# Tuning a minibinder against a bacterial amidase

The binder in this study covered a patch of short helices and loops on a nicotinamidase-related amidase from Micrococcaceae. That surface was rich in acidic side chains, with phenylalanine, methionine and proline providing nonpolar spots among them.

Target sequence: MADQQQPTPTDHQQPVSGSGAHPDKGTGIAVVFIDLQKGFFEDPALQDNRELMVLESNRLAAMARAGGHEIVVVSTVHDRRRSTWTLKMLEDDQGFNFAGTEQASLLDGLELDAAVHVEKTRDSAFHGTSLAQRLRTMGVQRLVLAGVTAESCVSATGRDAFSHDFDVVYAREAIASSDSERGWRVVDESCESYRQTVLDRPDLERLLGTGQD

Starting minibinder, 92 residues: MLEELRRRIEALQDEMARMARENPGGWGGAAAYGFRERYPLRADLDLAELRRHLEYFRAYFEGRRADPRSPYSPEYLDARLAEVEDALALAR

Computed backbone of the complex, before any changes:
């Protein structure tokens, strides 16, 4: 029983148990799936991984459900009118993953059953989003990151998670890269700098299971 | 010959960007953007690197050609593939 409901230091309308609208306090773990969207898998560097990514993401989500862990889906979504565009997108006059389009939608066949959906416009899932607040409200202390790509949105999110005082695990089989050697080098550097871990499926089963010895 | 291959690759990048801007769903935009980020056309690229750029375009257009949900017409994709194959032949 890891009840993450904390008494507050103030005596006013502070959150109490139940402020996150959930009867259970959760396990302290959220599995976060990043950018599993059709638009990103048009890239040939990722396209061959599409079916495997769906399979491995569904396996990870099933582990999370079986263990009672939170599941979060993060999608990159841009405004066609350019209000969300990065400096590089504006310089190139090139957008993608526009709101309401099939391109921005999740890959076919995903069965993540996420309770939380977050839209982002930058690499880090924390930048300019409600992610940190929602994770804290749910009592989450550790993230299991999955999705695309190891070298960009996944690693950027992991680095920001450290700055928000979250422990981070990278789910090896459920992460893809457009350049695998470079992508995993970027993740490994974050692991060395921030004491984060890359786990394979057997270790994830142990982490996410309810009674695994 | 290397300068001509660079020009052909740049033309392919420009064409992908044009189509992405004209598509209602923005299809092709993420790939076109990713190409410019991963394969910038530097002056010092050698033949093998330029060939890899062309092979990447071939893989993209072949993938679109095989995808029944693709917003691109078969005629459009066949034209793009022909341009890529002509450039690959020049690179041999």
């Amino acid at each position: 029983m890891a009840d993450q409901q904390q008494p507050t230091p103030t005596d006013h309308q502070q959150p109490v148990s139940g402020s996150g609208a959930h009867p259970d306090k959760g396990t302290g773990i959220a599995v976060v799936f990043i950018d599993l969207q059709k638009g990103f898998f048009e890239d040939p560097a990722l396209q061959d991984n599409r079916e495997l990514m769906v399979l491995e993401s569904n396996r990870l989500a099933a582990m999370a459900r079986a263990g009672g862990h939170e599941i979060v889906v993060v999608s990159t979504v841009h405004d066609r009118r350019r209000s969300t565009w990065t400096l590089k997108m504006l310089e190139d006059d090139q957008g993608f993953n526009f709101a309401g389009t099939e391109q921005a939608s999740l890959l076919d066949g995903l069965e993540l059953d996420a309770a939380v959906h977050v839209e982002k416009t930058r690499d880090s899932a924390f930048h300019g989003t409600s992610l940190a607040q929602r994770l804290r409200t749910m009592g989450v202390q550790r993230l299991v990151l999955a999705g695309v790509t190891a070298e960009s949105c996944v690693s950027a999110t992991g680095r920001d998670a450290f700055s928000h005082d979250f422990d981070v695990v990278y789910a090896r089989e459920a992460i893809a890269s457009s350049d695998s050697e470079r992508g995993w080098r970027v993740v490994d550097e974050s692991c060395e700098s921030y004491r984060q871990t890359v786990l394979d499926r057997p270790d994830l089963e142990r982490l996410l299971g309810t009674g695994q010895d | 010959m290397l300068e001509e291959l660079r020009r052909r690759i740049e033309a392919l990048q420009d064409e992908m960007a044009r189509m992405a801007r004209e598509n209602p769903g923005g299809w092709g935009g993420a790939a076109a953007y990713g190409f410019r980020e991963r394969y910038p056309l530097r002056a010092d690229l050698d033949l093998a690197e330029l060939r890899r750029h062309l092979e990447y375009f071939r893989a993209y257009f072949e993938g679109r050609r095989a995808d029944p949900r693709s917003p691109y017409s078969p005629e459009y994709l066949d034209a793009r593939l022909a341009e890529v194959e002509d450039a690959l032949a020049l690179a041999r």

All structures and effects on binding here were computed, so they are plausible estimates rather than measurements. Each mutant was compared with the baseline, meaning the best design up to that point. Mutated residues always belong to the binder.

## 1. Glu37Arg

Glu37, in the binder's second helix, lay against target Lys88 and formed a salt bridge with it. Changing it to arginine was predicted to be highly beneficial for binding, and the mutant became the baseline.

Arg37 paired with target Asp123 instead, while binder Ala30, Ala31 and Tyr33 gained contacts with target Phe40, Asp43 and Thr86, respectively. A long, positive side chain probably suited this acidic surface better.

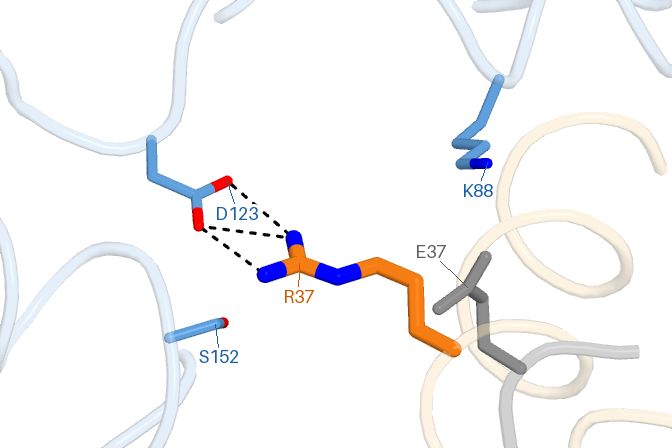
Glu37Arg with target Lys88, Asp123 and Ser152, showing the old side chain in gray, the new one in orange and target residues in blue. The close-ups each come from a single predicted structure, whose polar contacts are dashed; the description keeps to bonds found in a majority of the models.

## 2. Ala20Leu and Ala31His

Ala20, in the first helix, rested on target Gln94, and Ala31, in the second, on target Asp43. With both mutations, the design was expected to bind much less strongly, so the baseline stayed.

No reliable binding pose emerged. Either larger side chain may have crowded a spot where a methyl group had fitted.

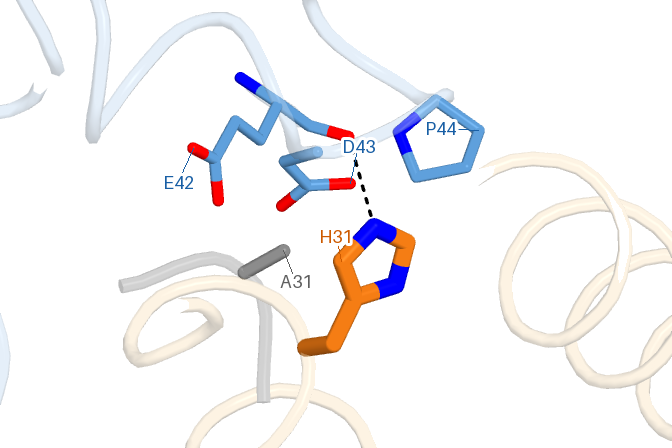
Ala31His with target Glu42, Asp43 and Pro44.

## 3. Asn23Tyr and Arg37Trp

Loop residue Asn23 grazed target Arg80, while Arg37 paired with target Asp123. Once both were replaced, the modelled grip became far looser, and the pair was dropped.

Tyr23 also only brushed the target's Arg80. Trp37 leaned on target Lys88 and hydrogen-bonded to target Asp92, which lost its salt bridge to binder Arg36. Giving up charge pairs likely outweighed the new contacts, though Tyr23 may have contributed.

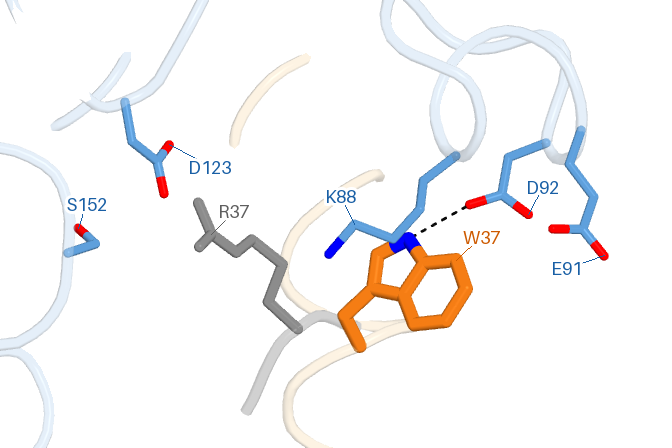
Arg37Trp with target Lys88, Asp92 and Asp123.

## 4. Met16Ile and Ala20Leu

Both first-helix residues touched target Gln94, Met16 through a backbone hydrogen bond and Ala20 through packing. For this mutant, predicted binding strength shrank sharply, and the baseline held.

The binder could not be placed with confidence. Ala20Leu had now appeared in two such mutants, suggesting limited room there, but it was never tested alone.

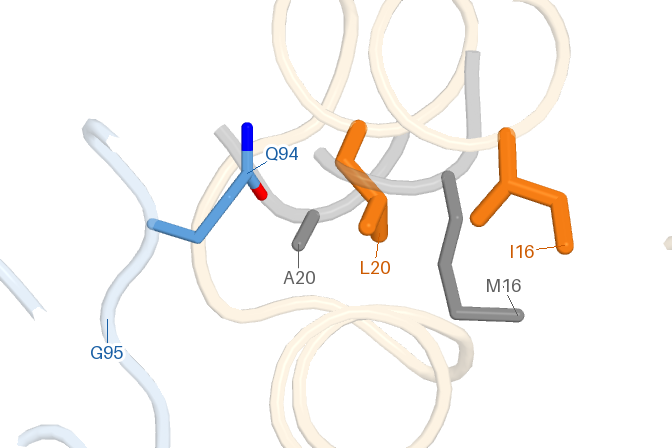
Met16Ile and Ala20Leu with target Gln94 and Gly95.

## 5. Pro24Trp

Pro24, in the loop after the first helix, made a backbone hydrogen bond to target Arg80. Computed binding deteriorated greatly with tryptophan there, and the mutation was discarded.

The pose became uncertain, leaving no contacts to interpret. Proline restricts the backbone, so the swap may have disturbed the loop's shape, or the large indole ring may not have fitted.

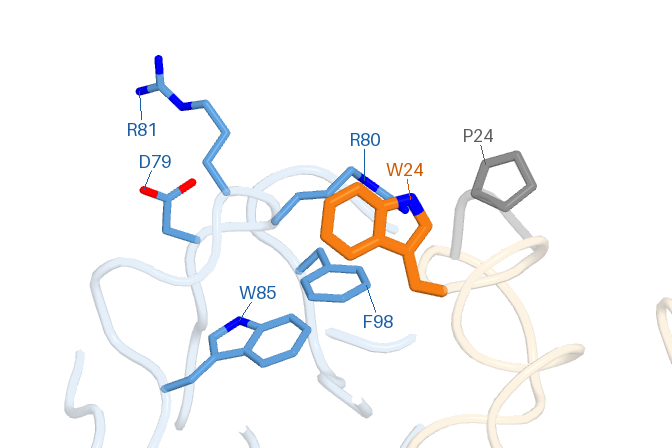
Pro24Trp laid onto the earlier design's pose, with target Arg80, Trp85 and Phe98.

## 6. Gly29Leu

Gly29, early in the second helix, lightly touched target Gln94, Gly95 and Phe96. Leucine was expected to weaken the complex severely and was not kept.

The prediction settled on no dependable arrangement. Having no side chain, glycine probably let the helix approach this target loop more closely than leucine could.

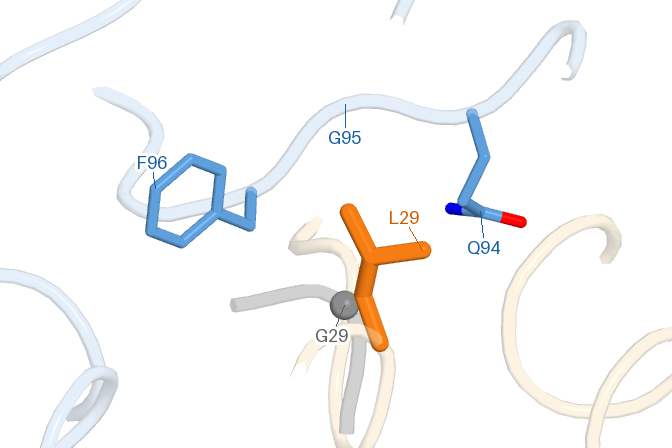
Gly29Leu with target Gln94, Gly95 and Phe96.

## 7. Asp14Glu and Gly34Phe

Neither Asp14 in the first helix nor Gly34 in the second had a steady target contact. Together, the mutations were predicted to benefit binding, and both entered the baseline.

Phe34 packed against target Phe40 and Phe96, while Glu14 remained unengaged. The aromatic cluster was the likelier cause, although no mutant isolated it. The gain came despite binder Arg36 and Arg37 losing their salt bridges in this model.

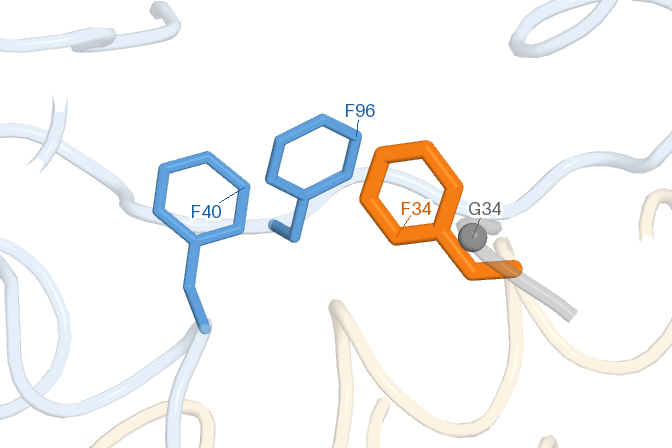
Gly34Phe with target Phe40 and Phe96.

## 8. Tyr33Met and Arg64Tyr

Tyr33, in the second helix, nestled among target Lys88, Met89, Gln94 and Phe96, while Arg64, in the third, lay on target Glu42. The double mutant was predicted to bind far less strongly and was set aside.

Of those partners, Met33 retained only Phe96, and Tyr64 merely skimmed target Glu42 and Gln47. Binder Phe34 also lost target Phe96. A flexible methionine probably could not replace a broad ring, though both mutations may have mattered.

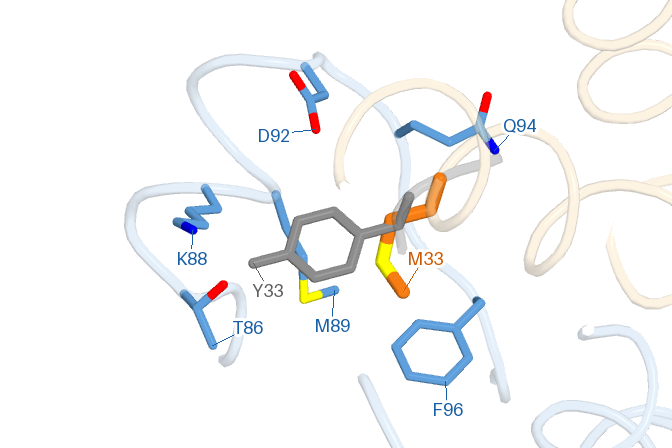
Tyr33Met with target Lys88, Met89, Gln94 and Phe96.

## 9. Ala20Lys and Tyr33Phe

Ala20 now only grazed target Gln94, which Tyr33 also touched, along with target Lys88, Met89 and Phe96. With lysine and phenylalanine in place, the expected grip was much looser, so the baseline remained.

There was no trustworthy pose to explain why. Tyrosine's hydroxyl may have mattered, but every mutant that enlarged Ala20 had ended this way, making lysine a suspect too.

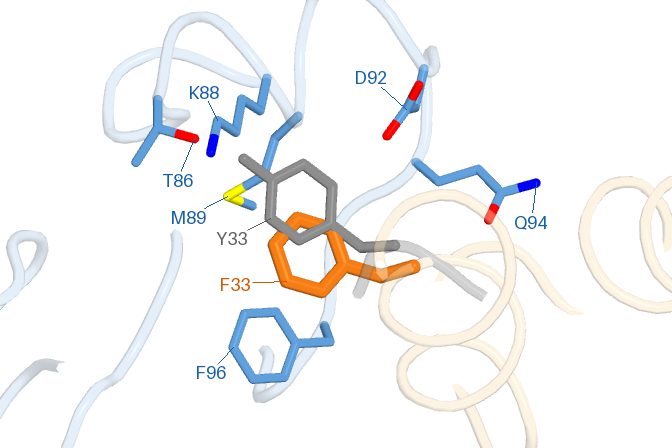
Tyr33Phe with target Lys88, Met89, Gln94 and Phe96.

## 10. Trp27Arg

Trp27, in the loop before the second helix, rested against target Gln103. With arginine there, computed binding strength fell steeply, and tryptophan was retained.

Arg27 found no lasting partner, and neighboring Gly28 lost its backbone hydrogen bond to target Glu42. The indole probably helped seat the loop, a job that positive charge did not do even on an acidic surface.

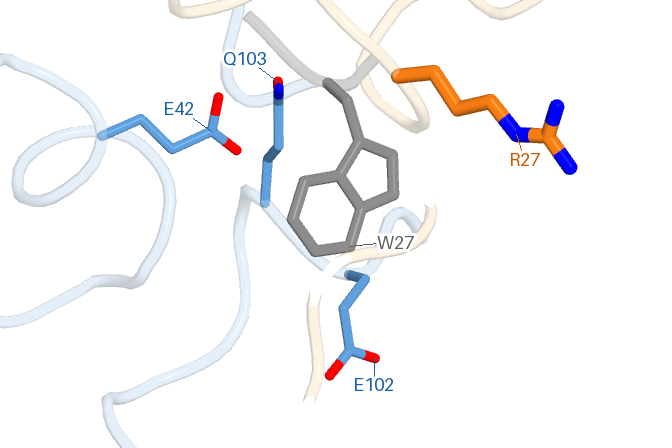
Trp27Arg with target Glu42, Glu102 and Gln103.

## 11. Tyr56Phe and Arg64Gln

In the third helix, Tyr56 sat against target Pro44 and Arg64 against target Glu42. Modelled binding deteriorated after these mutations, and neither was carried forward.

Phe56 preserved the proline contact, whereas Gln64 had no consistent partner. That pointed toward the loss of arginine near an acidic residue, without excluding a role for the missing hydroxyl.

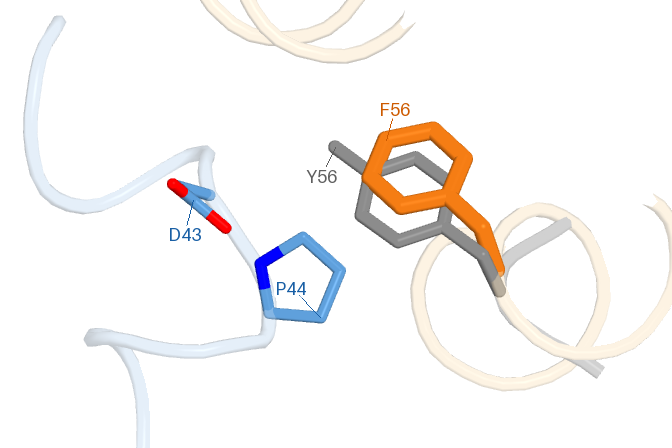
Tyr56Phe with target Asp43 and Pro44.

## 12. Arg64Gln and Arg69Asp

Arg64 touched target Glu42, while loop residue Arg69 formed salt bridges with target Glu102 and Asp108, close to the target's positive Lys38. The pair was expected to weaken the complex, leaving the baseline unchanged.

Gln64 scarcely reached the target, and Asp69 held no steady contact. Any relief from repulsion by the lysine apparently failed to offset what the two arginines had supplied.

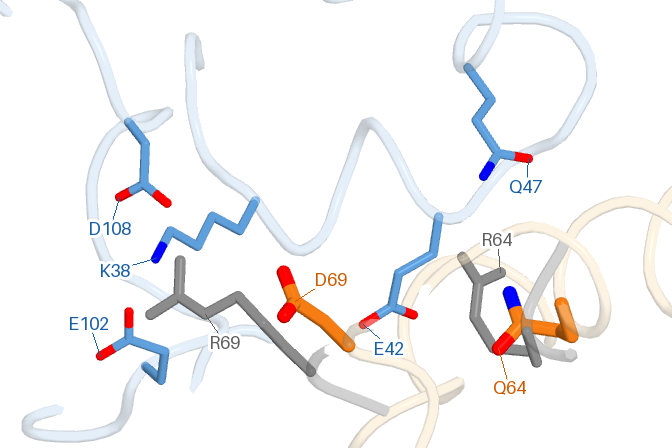
Arg64Gln and Arg69Asp with target Lys38, Glu42, Glu102 and Asp108.

## 13. Asn23Ser and Tyr39His

Both positions lay in loops, Asn23 just touching target Arg80 and Tyr39 lacking a regular partner. The combination was predicted to be beneficial for binding and became the baseline.

Ser23 made a backbone hydrogen bond to target Arg80. Binder Arg21 did too, and it paired with target Asp93, although it also approached the positive target Arg82. A small serine may have let the loop settle closer. His39 made no steady contact, but an indirect contribution remained possible.

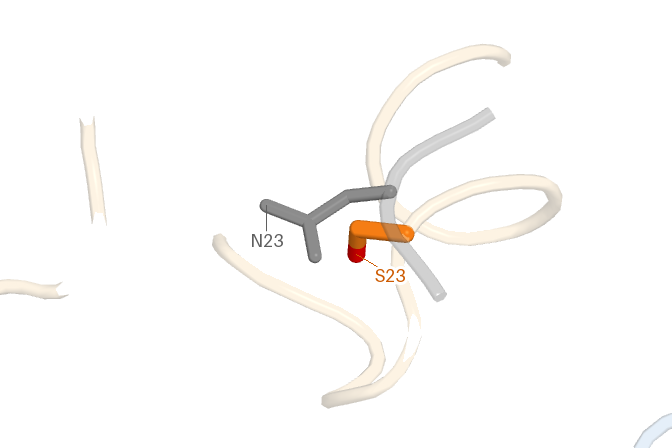
Asn23Ser, with no target residue close enough to be drawn.

## 14. Trp27Met and Asp67Gln

Trp27 lay on target Gln103, and Asp67, in the loop after the third helix, formed a salt bridge with target Arg50. This mutant was expected to bind less strongly and was not adopted.

Met27 made only glancing contacts with target Glu42 and Gln103. Gln67 traded the salt bridge for packing and a hydrogen bond with target Glu42. Losing the ring, the charge pair or both could explain the decline.

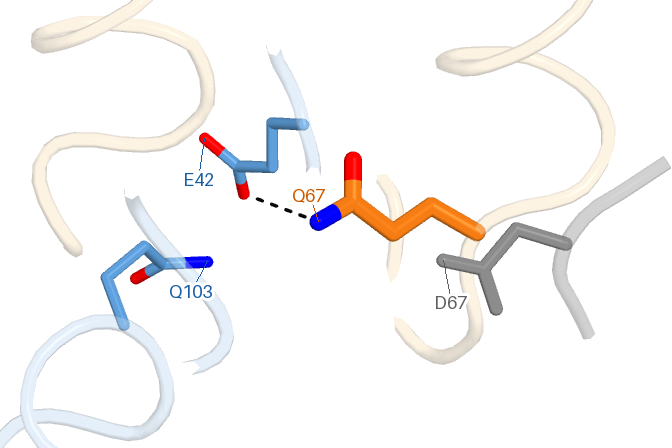
Asp67Gln with target Glu42 and Gln103, the old binder laid onto the new pose.

## 15. Ala30Leu and Ala31Val

In the second helix, Ala30 fitted against target Gly39, Phe40 and Phe96, and Ala31 against target Asp43. Once both were enlarged, the predicted grip loosened greatly, and the alanines stayed.

Val31 added target Glu42, but Leu30 lost target Gly39, and binder Phe34 lost target Phe40. The extra bulk probably shifted a closely fitted helix.

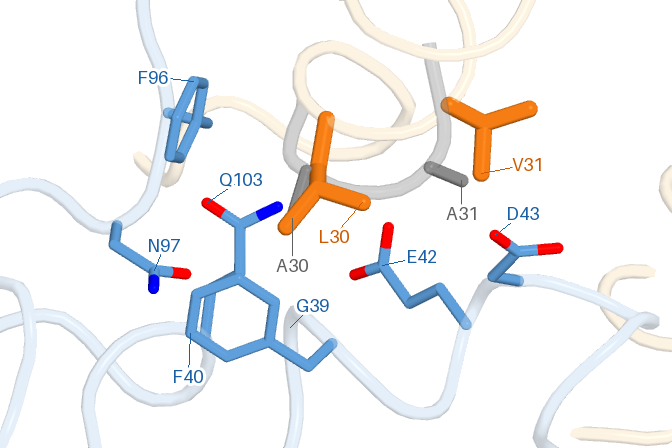
Ala30Leu and Ala31Val with target Gly39, Phe40, Glu42, Asp43 and Phe96.

## The final design and what the target favored

The best design came from mutant 13 and carried Asp14Glu, Asn23Ser, Gly34Phe, Glu37Arg and Tyr39His. It was predicted to bind far better than the start, with a confidently modelled interface.

Final sequence: MLEELRRRIEALQEEMARMARESPGGWGGAAAYFFRRRHPLRADLDLAELRRHLEYFRAYFEGRRADPRSPYSPEYLDARLAEVEDALALAR

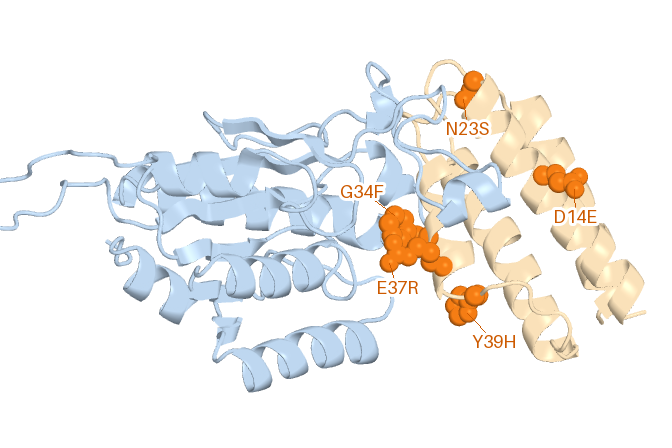
The final complex, with the target in pale blue, the binder in pale orange and side chains that differ from the start as orange spheres.

The predictions favored a second helix that combined small and aromatic residues: Gly29, Ala30 and Ala31 for close approach, with Tyr33 and Phe34 covering the patch formed by target Phe40, Met89 and Phe96. In the preceding loop, they favored Ser23 and Pro24 beside target Arg80, and Trp27 on target Gln103. Binder Tyr56 and Tyr60 supplied rings over target Pro44.

Around this core, they favored matched charges. Binder Arg21, Arg36, Arg37 and Arg38 paired with target Asp93, Asp92, Asp123 and Asp43, respectively. Binder Arg64 lay against target Glu42, and binder Asp67 paired with target Arg50.

The clearest changes to avoid were Pro24Trp, Trp27Arg and Gly29Leu, each tested alone. Paired mutations also argued, less directly, against enlarging the binder's Ala20, Ala30 or Ala31, replacing its Tyr33, or removing its charges at positions 37, 64, 67 and 69.